# A nanobody against the helical face of a Rhizobium HEPN domain protein

A tryptophan was the landmark of this site, sitting on one helix beside a second helix lined with glutamates and an arginine. The target was a MAE-28990/MAE-18760-like HEPN domain-containing protein from Rhizobium, and the binder was a 117-residue nanobody. All structures and binding effects described here were inferred by computation, and none was observed experimentally.

Target sequence: MQPEVGPHPTLRDLASEIGTVQVYWSYLEAEMRRQLLEGDDRQPDRTPVVYRWRTFIRRALDPATCEELTERLDGIARWRNLLAHGIRSTSANPWQEASAFVECAGFDGVIHRLSIGEIRSLAEEIDRFRRVIRR

Starting nanobody: EVQLVESGGGLVQPGGSLRLSCVGSGRISRILSYGWYRQAPGQEPEFLARISINGYTAYADSVKGRFTISRDLAKSTVYLQMDYLKPEDTAVYYCNARFFDLRDDAWGQGTQVTVSS

This is the structural model for those sequences.
């Protein structure tokens, strides 16, 4: 994939990249559900799939592999949650910058300003993680 | 606990070139992006360039076409190639790293670039 060289992305471009994060997150959850079904996991529907999957891999995998996967998952989950629930403002086509960005924060109030390229890289990392756990 | 160390600053004549380097050490896994900023005395810091871990770049309009950000993942190093330097490029240049997790950004201590006859 070639790096994007767009001088003035639109708000629609920014929304598209955020939406791609959500789509890839949904694919990750679908893979987790598939693995839970193969493991005969019948936990209640209200339990979040990611929580059930963490419990499942503690039983299925050696501790070192489980720790590595959990650290990667926690990292991408925090950014995805901020983009899903914490957006405070968006700016597209900023006059002084070559990229669009979002500002987001969680309950701690710390503001994070993410460029469109960073959001794209997060989406790619989520999908890469899905491929890792499919093996 | 990432440490960033810039190098390559110095005195250069107008029209000249410099290449800044920033070497990361410590807990450098899980990098989302690297960035370069500069600050002249009495001014707010100015964003210059950013490169995500997957290679997506962004530039400020003021430096587009003259500055190029790149990285070498094997060396944990990010570079800023600065061409056609002007006196108004005189500033302290800072390297920045951002992580996939919610750690605060890491910053270097800065390297001085002076463009003067």
């Amino acid at each position: 994939m070639q790096p994007e060289v767009g001088p003035h992305p639109t708000l629609r471009d920014l929304a598209s990249e955020i939406g791609t994060v959500q789509v890839y997150w949904s694919y990750l959850e679908a893979e987790m559900r598939r693995q839970l079904l193969e493991g005969d996991d019948r936990q209640p529907d209200r339990t979040p799939v990611v929580y059930r999957w963490r419990t499942f891999i503690r039983r299925a995998l050696d501790p070192a592999t489980c720790e590595e996967l959990t650290e990667r998952l926690d990292g991408i989950a925090r950014w995805r949650n901020l983009l899903a629930h914490g957006i405070r403002s968006t700016s597209a086509n900023p006059w002084q910058e070559a990229s669009a960005f979002v500002e987001c924060a969680g309950f701690d109030g710390v503001i994070h300003r993410l460029s469109i390229g960073e959001i794209r890289s997060l989406a790619e990392e989520i999908d890469r993680f899905r491929r890792v756990i499919r093996r | 606990e990432v440490q960033l160390v810039e190098s390559g600053g110095g005195l250069v004549q107008p029209g000249g070139s410099l290449r800044l380097s920033c070497v990361g050490s410590g807990r450098i896994s899980r990098i989302l992006s690297y960035g370069w900023y500069r600050q002249a005395p009495g001014q707010e810091p100015e964003f210059l360039a950013r490169i995500s871990i997957n290679g997506y770049t962004a530039y400020a309009d003021s430096v587009k076409g003259r500055f190029t950000i790149s990285r070498d993942l094997a060396k944990s190093t990010v570079y800023l190639q600065m061409d056609y330097l002007k006196p108004e490029d005189t500033a302290v240049y800072y390297c920045n790293a951002r992580f996939f997790d919610l750690r605060d950004d890491a910053w270097g201590q800065g390297t001085q670039v002076t463009v003067s006859s």

Residues are numbered sequentially along each chain, without an antibody numbering scheme. At the start, the nanobody's CDR1 and CDR3 loops met the tryptophan, target Trp79, and converged on target Glu118. CDR2 lay along the helix carrying target Arg120, Ser121 and Glu124. Each step altered the current lead, the best design up to that point, and was judged against it.

## CDR2 along the Ser121 helix

Step 1 changed binder Ser52 to Gly, removing a hydroxyl that had hydrogen-bonded to target Ser121. The variant was far less likely to bind, by the model. No reliable docking emerged; losing the hydroxyl and loosening the loop may both have mattered.

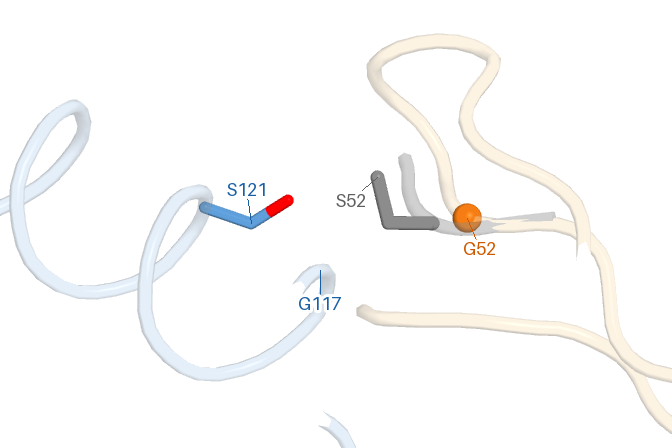
Ser52 to Gly near target Gly117 and Ser121, with the old side chain gray, the new residue orange and the target blue. Only one of the repeated predictions is pictured each time, with dashes for its possible hydrogen bonds; some don't hold up in repeat predictions, and the text doesn't count them.

Step 2 changed the same Ser121 partner, binder Ser52, to Lys. This was predicted to be severely damaging, and the complex was again uncertain. A long, charged side chain probably could not fit where serine had nestled against the helix.

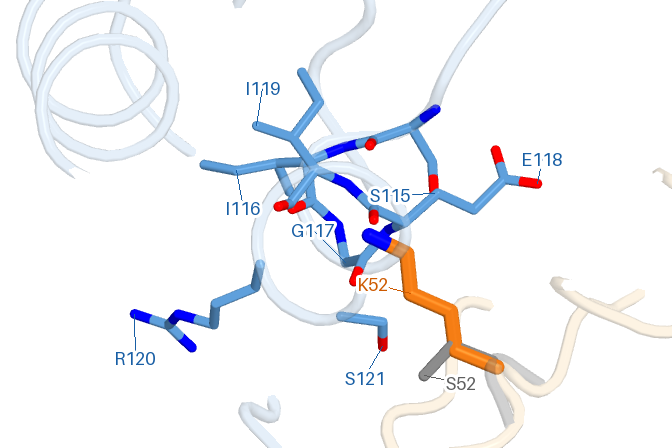
Ser52 to Lys, laid onto the earlier design's pose, beside target Ser115 through Ser121.

In step 3, binder Gly55, which had no persistent target contact, became Val. Predicted binding weakened sharply, with no dependable placement of the nanobody. Contacts did not explain this, but glycine allows backbone angles that valine resists, and the CDR2 turn may have needed them.

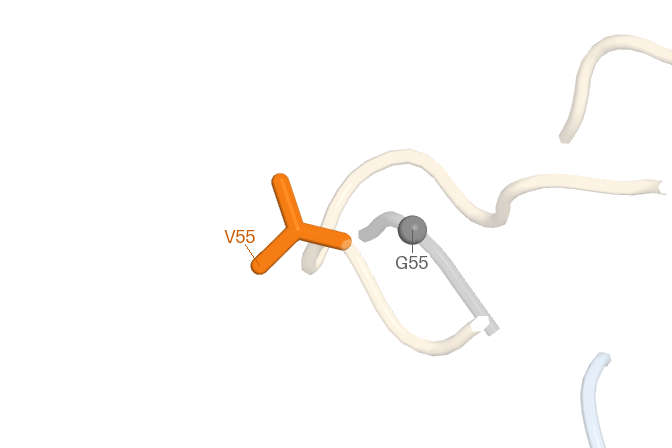
Gly55 to Val, with no target residue near enough to be drawn.

Step 4 combined two binder replacements, Ile53 to Ala and Asn54 to Asp. The isoleucine had grazed target Ser121, and the asparagine had hydrogen-bonded to target Glu124. The pair was far superior by the score and became the current lead. Ala53 still only grazed Ser121, while Asp54 formed a salt bridge with target Arg120, rested on Gly117 and bonded through its backbone to Ser121. Binder Tyr56 left target Arg120 and reached Pro9, and binder Leu32 gained target Ser121 and Leu122. The charge pairing was an attractive explanation, though this step could not separate the two replacements.

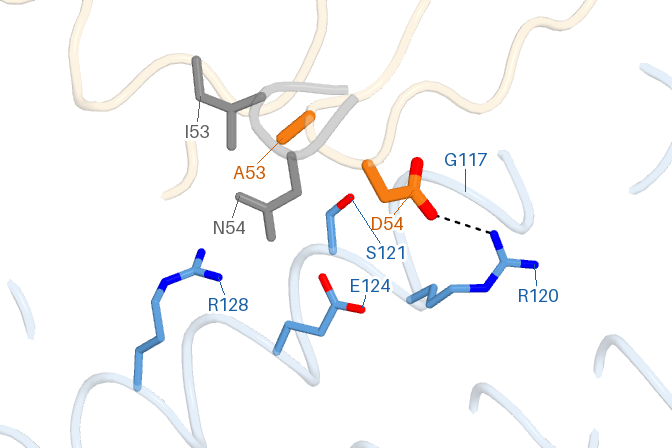
Ile53 to Ala and Asn54 to Asp beside target Gly117, Arg120, Ser121 and Glu124.

## CDR3 around Trp79

Step 5 changed binder Phe99 to Met, at a position whose backbone hydrogen-bonded to target Trp79. The result was inferior by the score. That bond survived, but binder Leu32, Arg98 and Leu102 lost interactions with target Leu122, Glu118 and Arg78, respectively. The ring may have braced the loops from within.

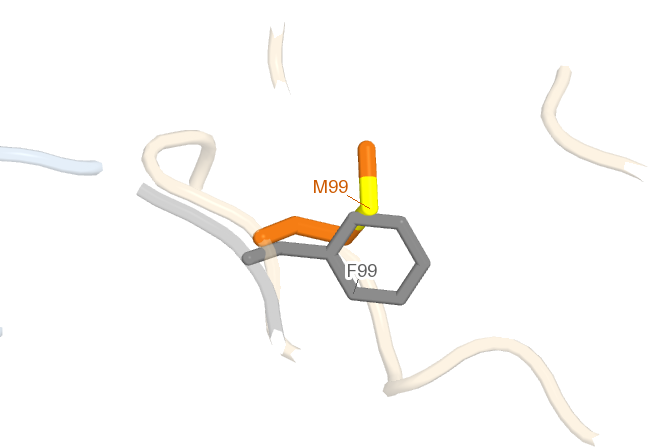
Phe99 to Met, with no target residue close enough to appear.

In step 6, binder Phe100 became Trp. Its ring had lain against target Ser121, Leu122 and Glu125, and its backbone had bonded to Trp79. The model rated binding far less likely and found no convincing arrangement. The larger indole probably overfilled the space between the helices.

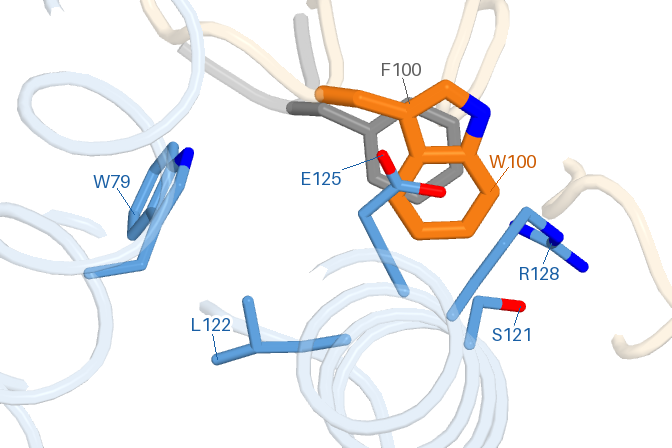
Phe100 to Trp among target Trp79, Ser121, Leu122 and Glu125.

Step 7 changed binder Phe100 to Glu, together with Arg30 to Lys in CDR1. Phe100 had made the same contacts, while Arg30 had formed a salt bridge with target Glu125 and leaned on Arg72 despite their like charges. The combination was predicted to be highly damaging and gave no trustworthy pose. A carboxylate beside target Leu122 and Glu125 seemed a poor match, but the lysine could also have contributed.

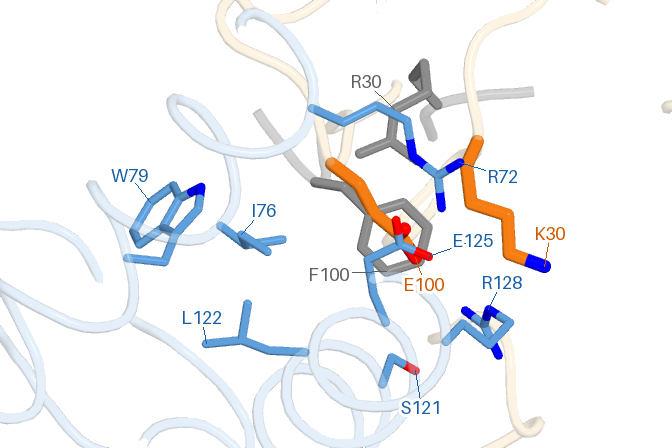
Arg30 to Lys and Phe100 to Glu near target Arg72, Trp79, Leu122 and Glu125.

Step 8 paired binder Ala53 to Ser with Phe100 to Ile, altering a marginal contact with target Ser121 and the ring beside Leu122. Binding was predicted to weaken greatly. Ser53 gained a hydrogen bond to Ser121, but Ile100 retained only target Glu125, and binder Leu32 lost target Ser121 and Leu122. Isoleucine may have underfilled the space, although neither replacement was tested alone.

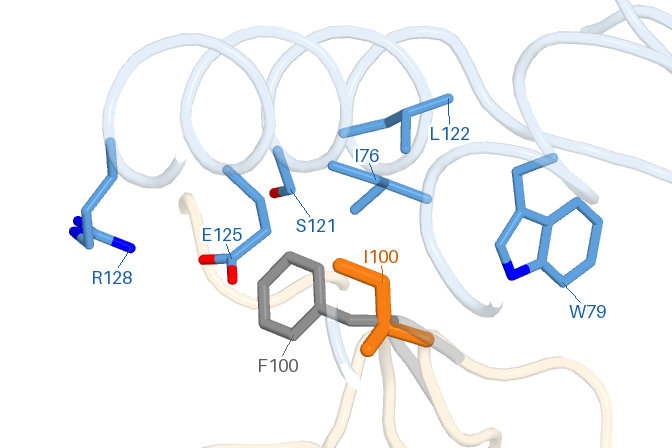
Phe100 to Ile with target Ile76, Trp79, Ser121, Leu122 and Glu125.

## CDR2 beside Pro9 and Arg120

Step 9 changed binder Tyr56 to Trp. The tyrosine had spread across target Pro9, Ser115, Ile116 and Gly117. By the model, the variant was less likely to bind. Trp56 kept all of these except Ser115. Elsewhere, new bonds appeared, including a salt bridge from binder Arg103 to target Glu71, while binder Arg98 lost target Leu114. The broader ring seemed to fit this surface only approximately.

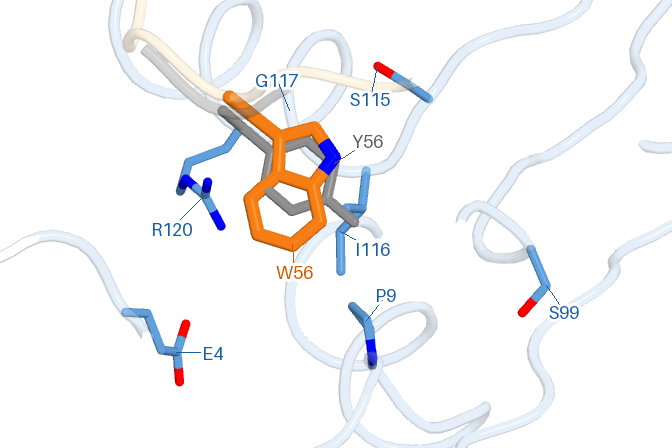
Tyr56 to Trp near target Pro9, Ser115, Ile116 and Gly117.

In step 10, binder Asp54, the salt-bridge partner of target Arg120, became Val. This was far inferior by the score. Valine touched target Arg120 and Ser121 and kept the backbone bond to Ser121, but binder Tyr56 lost target Pro9. New hydrogen bonds from binder Ser52 and Ala53 apparently could not compensate for putting a hydrocarbon against a charged patch.

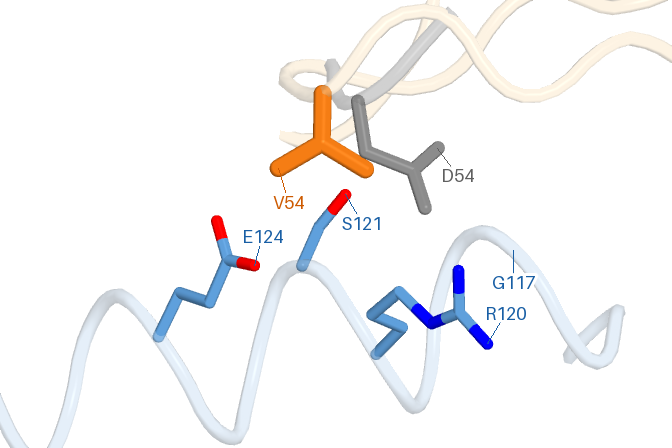
Asp54 to Val beside target Gly117, Arg120, Ser121 and Glu124.

Step 11 changed binder Tyr56 to Arg, removing the ring from target Pro9 and the Ser115 to Gly117 stretch. A large weakening of binding was predicted. Arg56 held only Ile116 and Gly117 and brought its positive charge near target Arg120, so repulsion probably compounded the poorer packing.

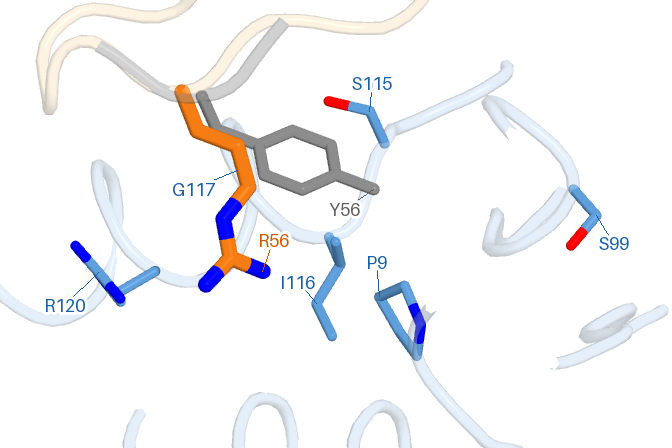
Tyr56 to Arg with target Pro9, Ile116, Gly117 and Arg120.

## CDR1 over Glu118

Step 12 changed binder Leu32 to Arg and Ser33 to Asn. The leucine had covered target Glu118, Ser121 and Leu122, and the serine had hydrogen-bonded to Glu118. Together they were predicted to be very damaging, and no credible complex resulted. Arginine might seem suited to a glutamate, but this partly hydrophobic spot may have lacked room for either larger residue. Their separate effects remained unknown.

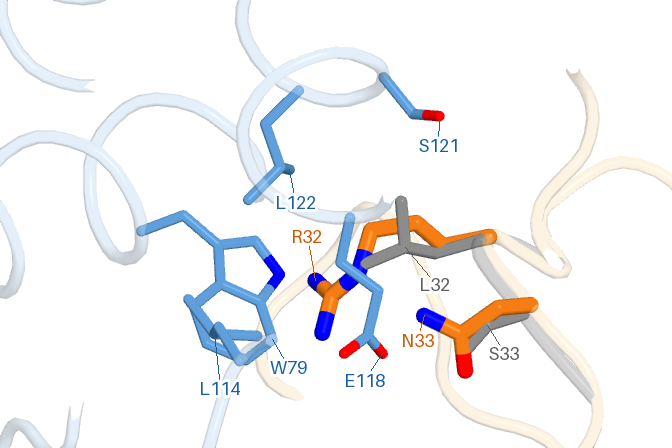
Leu32 to Arg and Ser33 to Asn, laid onto the earlier design's pose, near target Trp79, Glu118 and Leu122.

## The Arg120 patch and the interface rim

In step 13, binder Asp54 became Ser, removing the charge paired with target Arg120. The variant was inferior by the score. Ser54 hydrogen-bonded to target Ser121 and Glu124, while binder Tyr56 shifted from target Pro9 back to Arg120. With the more costly valine, this suggested that polarity helped here and a negative charge helped more.

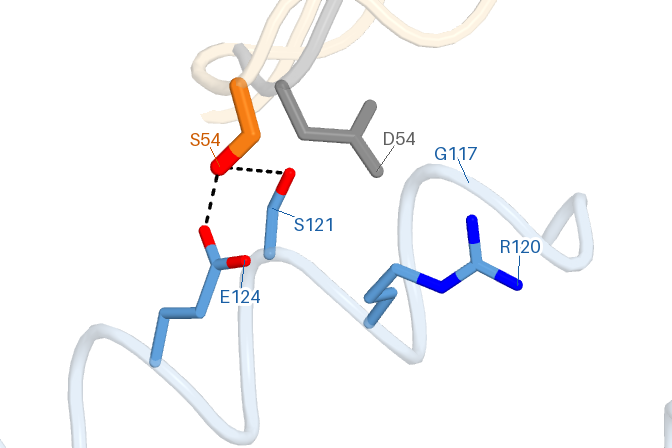
Asp54 to Ser beside target Arg120, Ser121 and Glu124.

Step 14 changed binder Tyr59 to Leu and Asp101 to Thr. The former had brushed target Ala98, and the latter had rested on target Gly75. The pair was predicted to be tolerated, with no appreciable change, and was not carried forward. Leu59 skimmed target Glu97 and Ala98, and Thr101 stayed on Gly75. Such light contacts probably demanded little of either side chain.

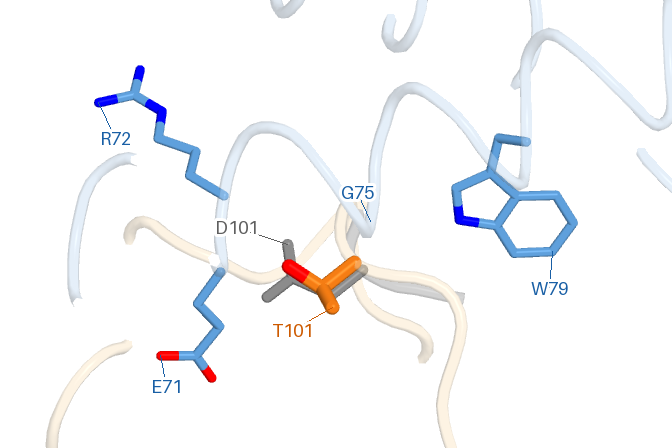
Asp101 to Thr near target Glu71, Arg72, Gly75 and Trp79.

## CDR2 against the Ala98 loop

Step 15 changed binder Ala58, in glancing contact with target Ala98, to Thr. It was predicted to strengthen binding and joined Ala53 and Asp54 in the current lead. Thr58 itself only brushed target Ala98 and Ser115. However, binder Tyr56 and Tyr59 now packed against Ala98, and Tyr56 hydrogen-bonded to the backbone of target Ser99. Binder Leu32 and Asp54 lost interactions with target Ser121. The benefit was probably indirect, with threonine seating its neighbors against the loop.

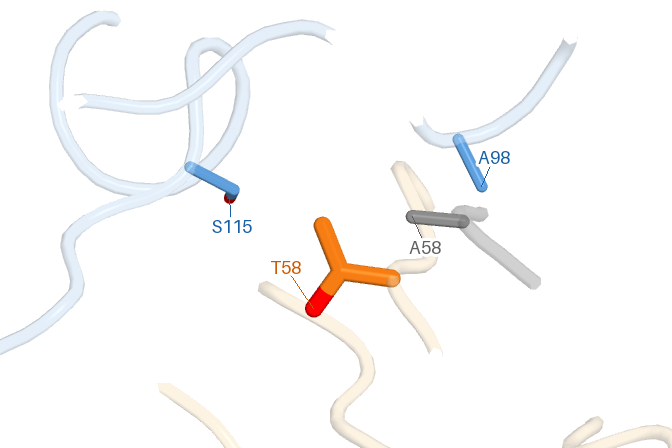
Ala58 to Thr beside target Ala98 and Ser115.

In step 16, binder Tyr56 became His. The tyrosine by then touched target Pro9, Ala98, Ala100 and Ser115 through Gly117, and bonded to the Ser99 and Ala100 backbone. Binding became far less likely, by the model. His56 kept only Ile116 and Gly117, presumably being too short to reach the loops. Like arginine, and unlike the less costly tryptophan, it lost Pro9.

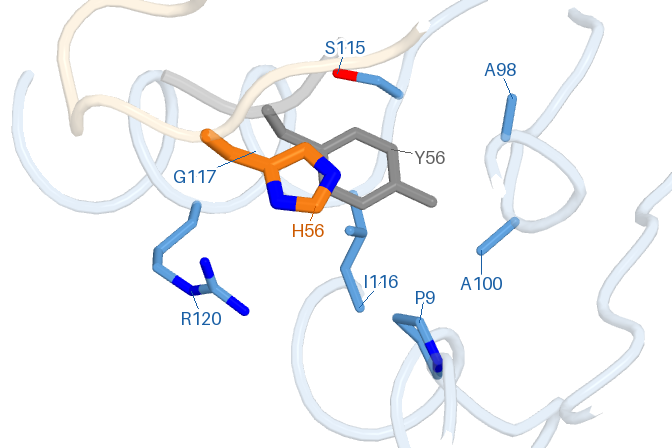
Tyr56 to His with target Pro9, Ala98, Ala100, Ile116 and Gly117.

## CDR1 between Arg72 and Glu125

Step 17 changed binder Arg30 to Phe. The arginine had lain against target Arg72 while pairing with Glu125. The replacement was predicted to be strongly damaging. Phe30 still touched Arg72, but the salt bridge vanished, and binder Tyr56 lost its packing on target Ala98 and its bond to Ser99. The attraction to Glu125 had apparently outweighed any repulsion from Arg72.

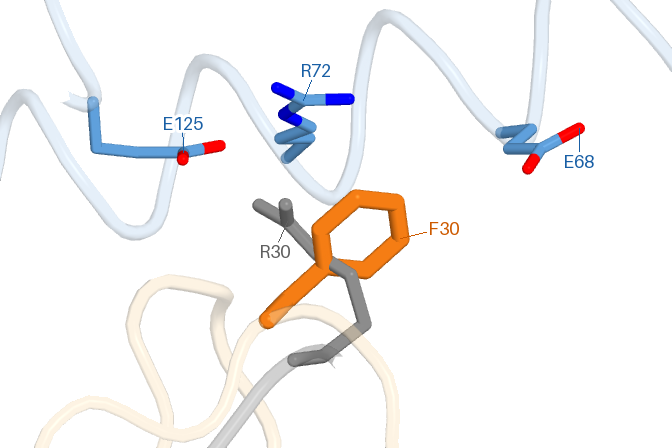
Arg30 to Phe near target Glu68, Arg72 and Glu125.

## The resulting complex

The best design overall came from step 15 and carried Ile53 to Ala, Asn54 to Asp and Ala58 to Thr. It was far superior to the start by the score, and its interface was predicted with confidence.

Final nanobody: EVQLVESGGGLVQPGGSLRLSCVGSGRISRILSYGWYRQAPGQEPEFLARISADGYTTYADSVKGRFTISRDLAKSTVYLQMDYLKPEDTAVYYCNARFFDLRDDAWGQGTQVTVSS

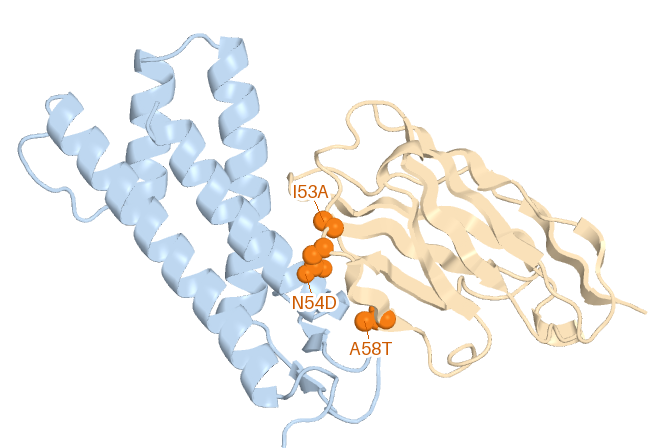
The whole final complex, with the target pale blue, the nanobody pale orange and the side chains that differ from the start as orange spheres.

## What the target wanted from a binder

The predictions favored charge pairing at both ends of the contact with the target's Ser121 helix: binder Asp54 against target Arg120, and binder Arg30 against target Glu125. Between them, binder Ser33 and Arg98 engaged target Glu118, while binder Leu32 and Phe100 covered target Leu122 near Trp79. Arg98 was never varied, and Leu32 and Ser33 changed only together, so their roles rested mainly on modelled contacts.

In CDR2, the predictions favored a small hydroxyl at 52, glycine at 55, and tyrosine at 56 to span target Pro9, Gly117 and the Ala98 loop, helped by threonine at 58. In CDR3, they favored phenylalanine at both 99 and 100, while positions 59 and 101 appeared more permissive. They argued against extra bulk at 52, 55 or 100, hydrophobic residues in place of either charge at 30 or 54, and a positive charge at 56 beside target Arg120.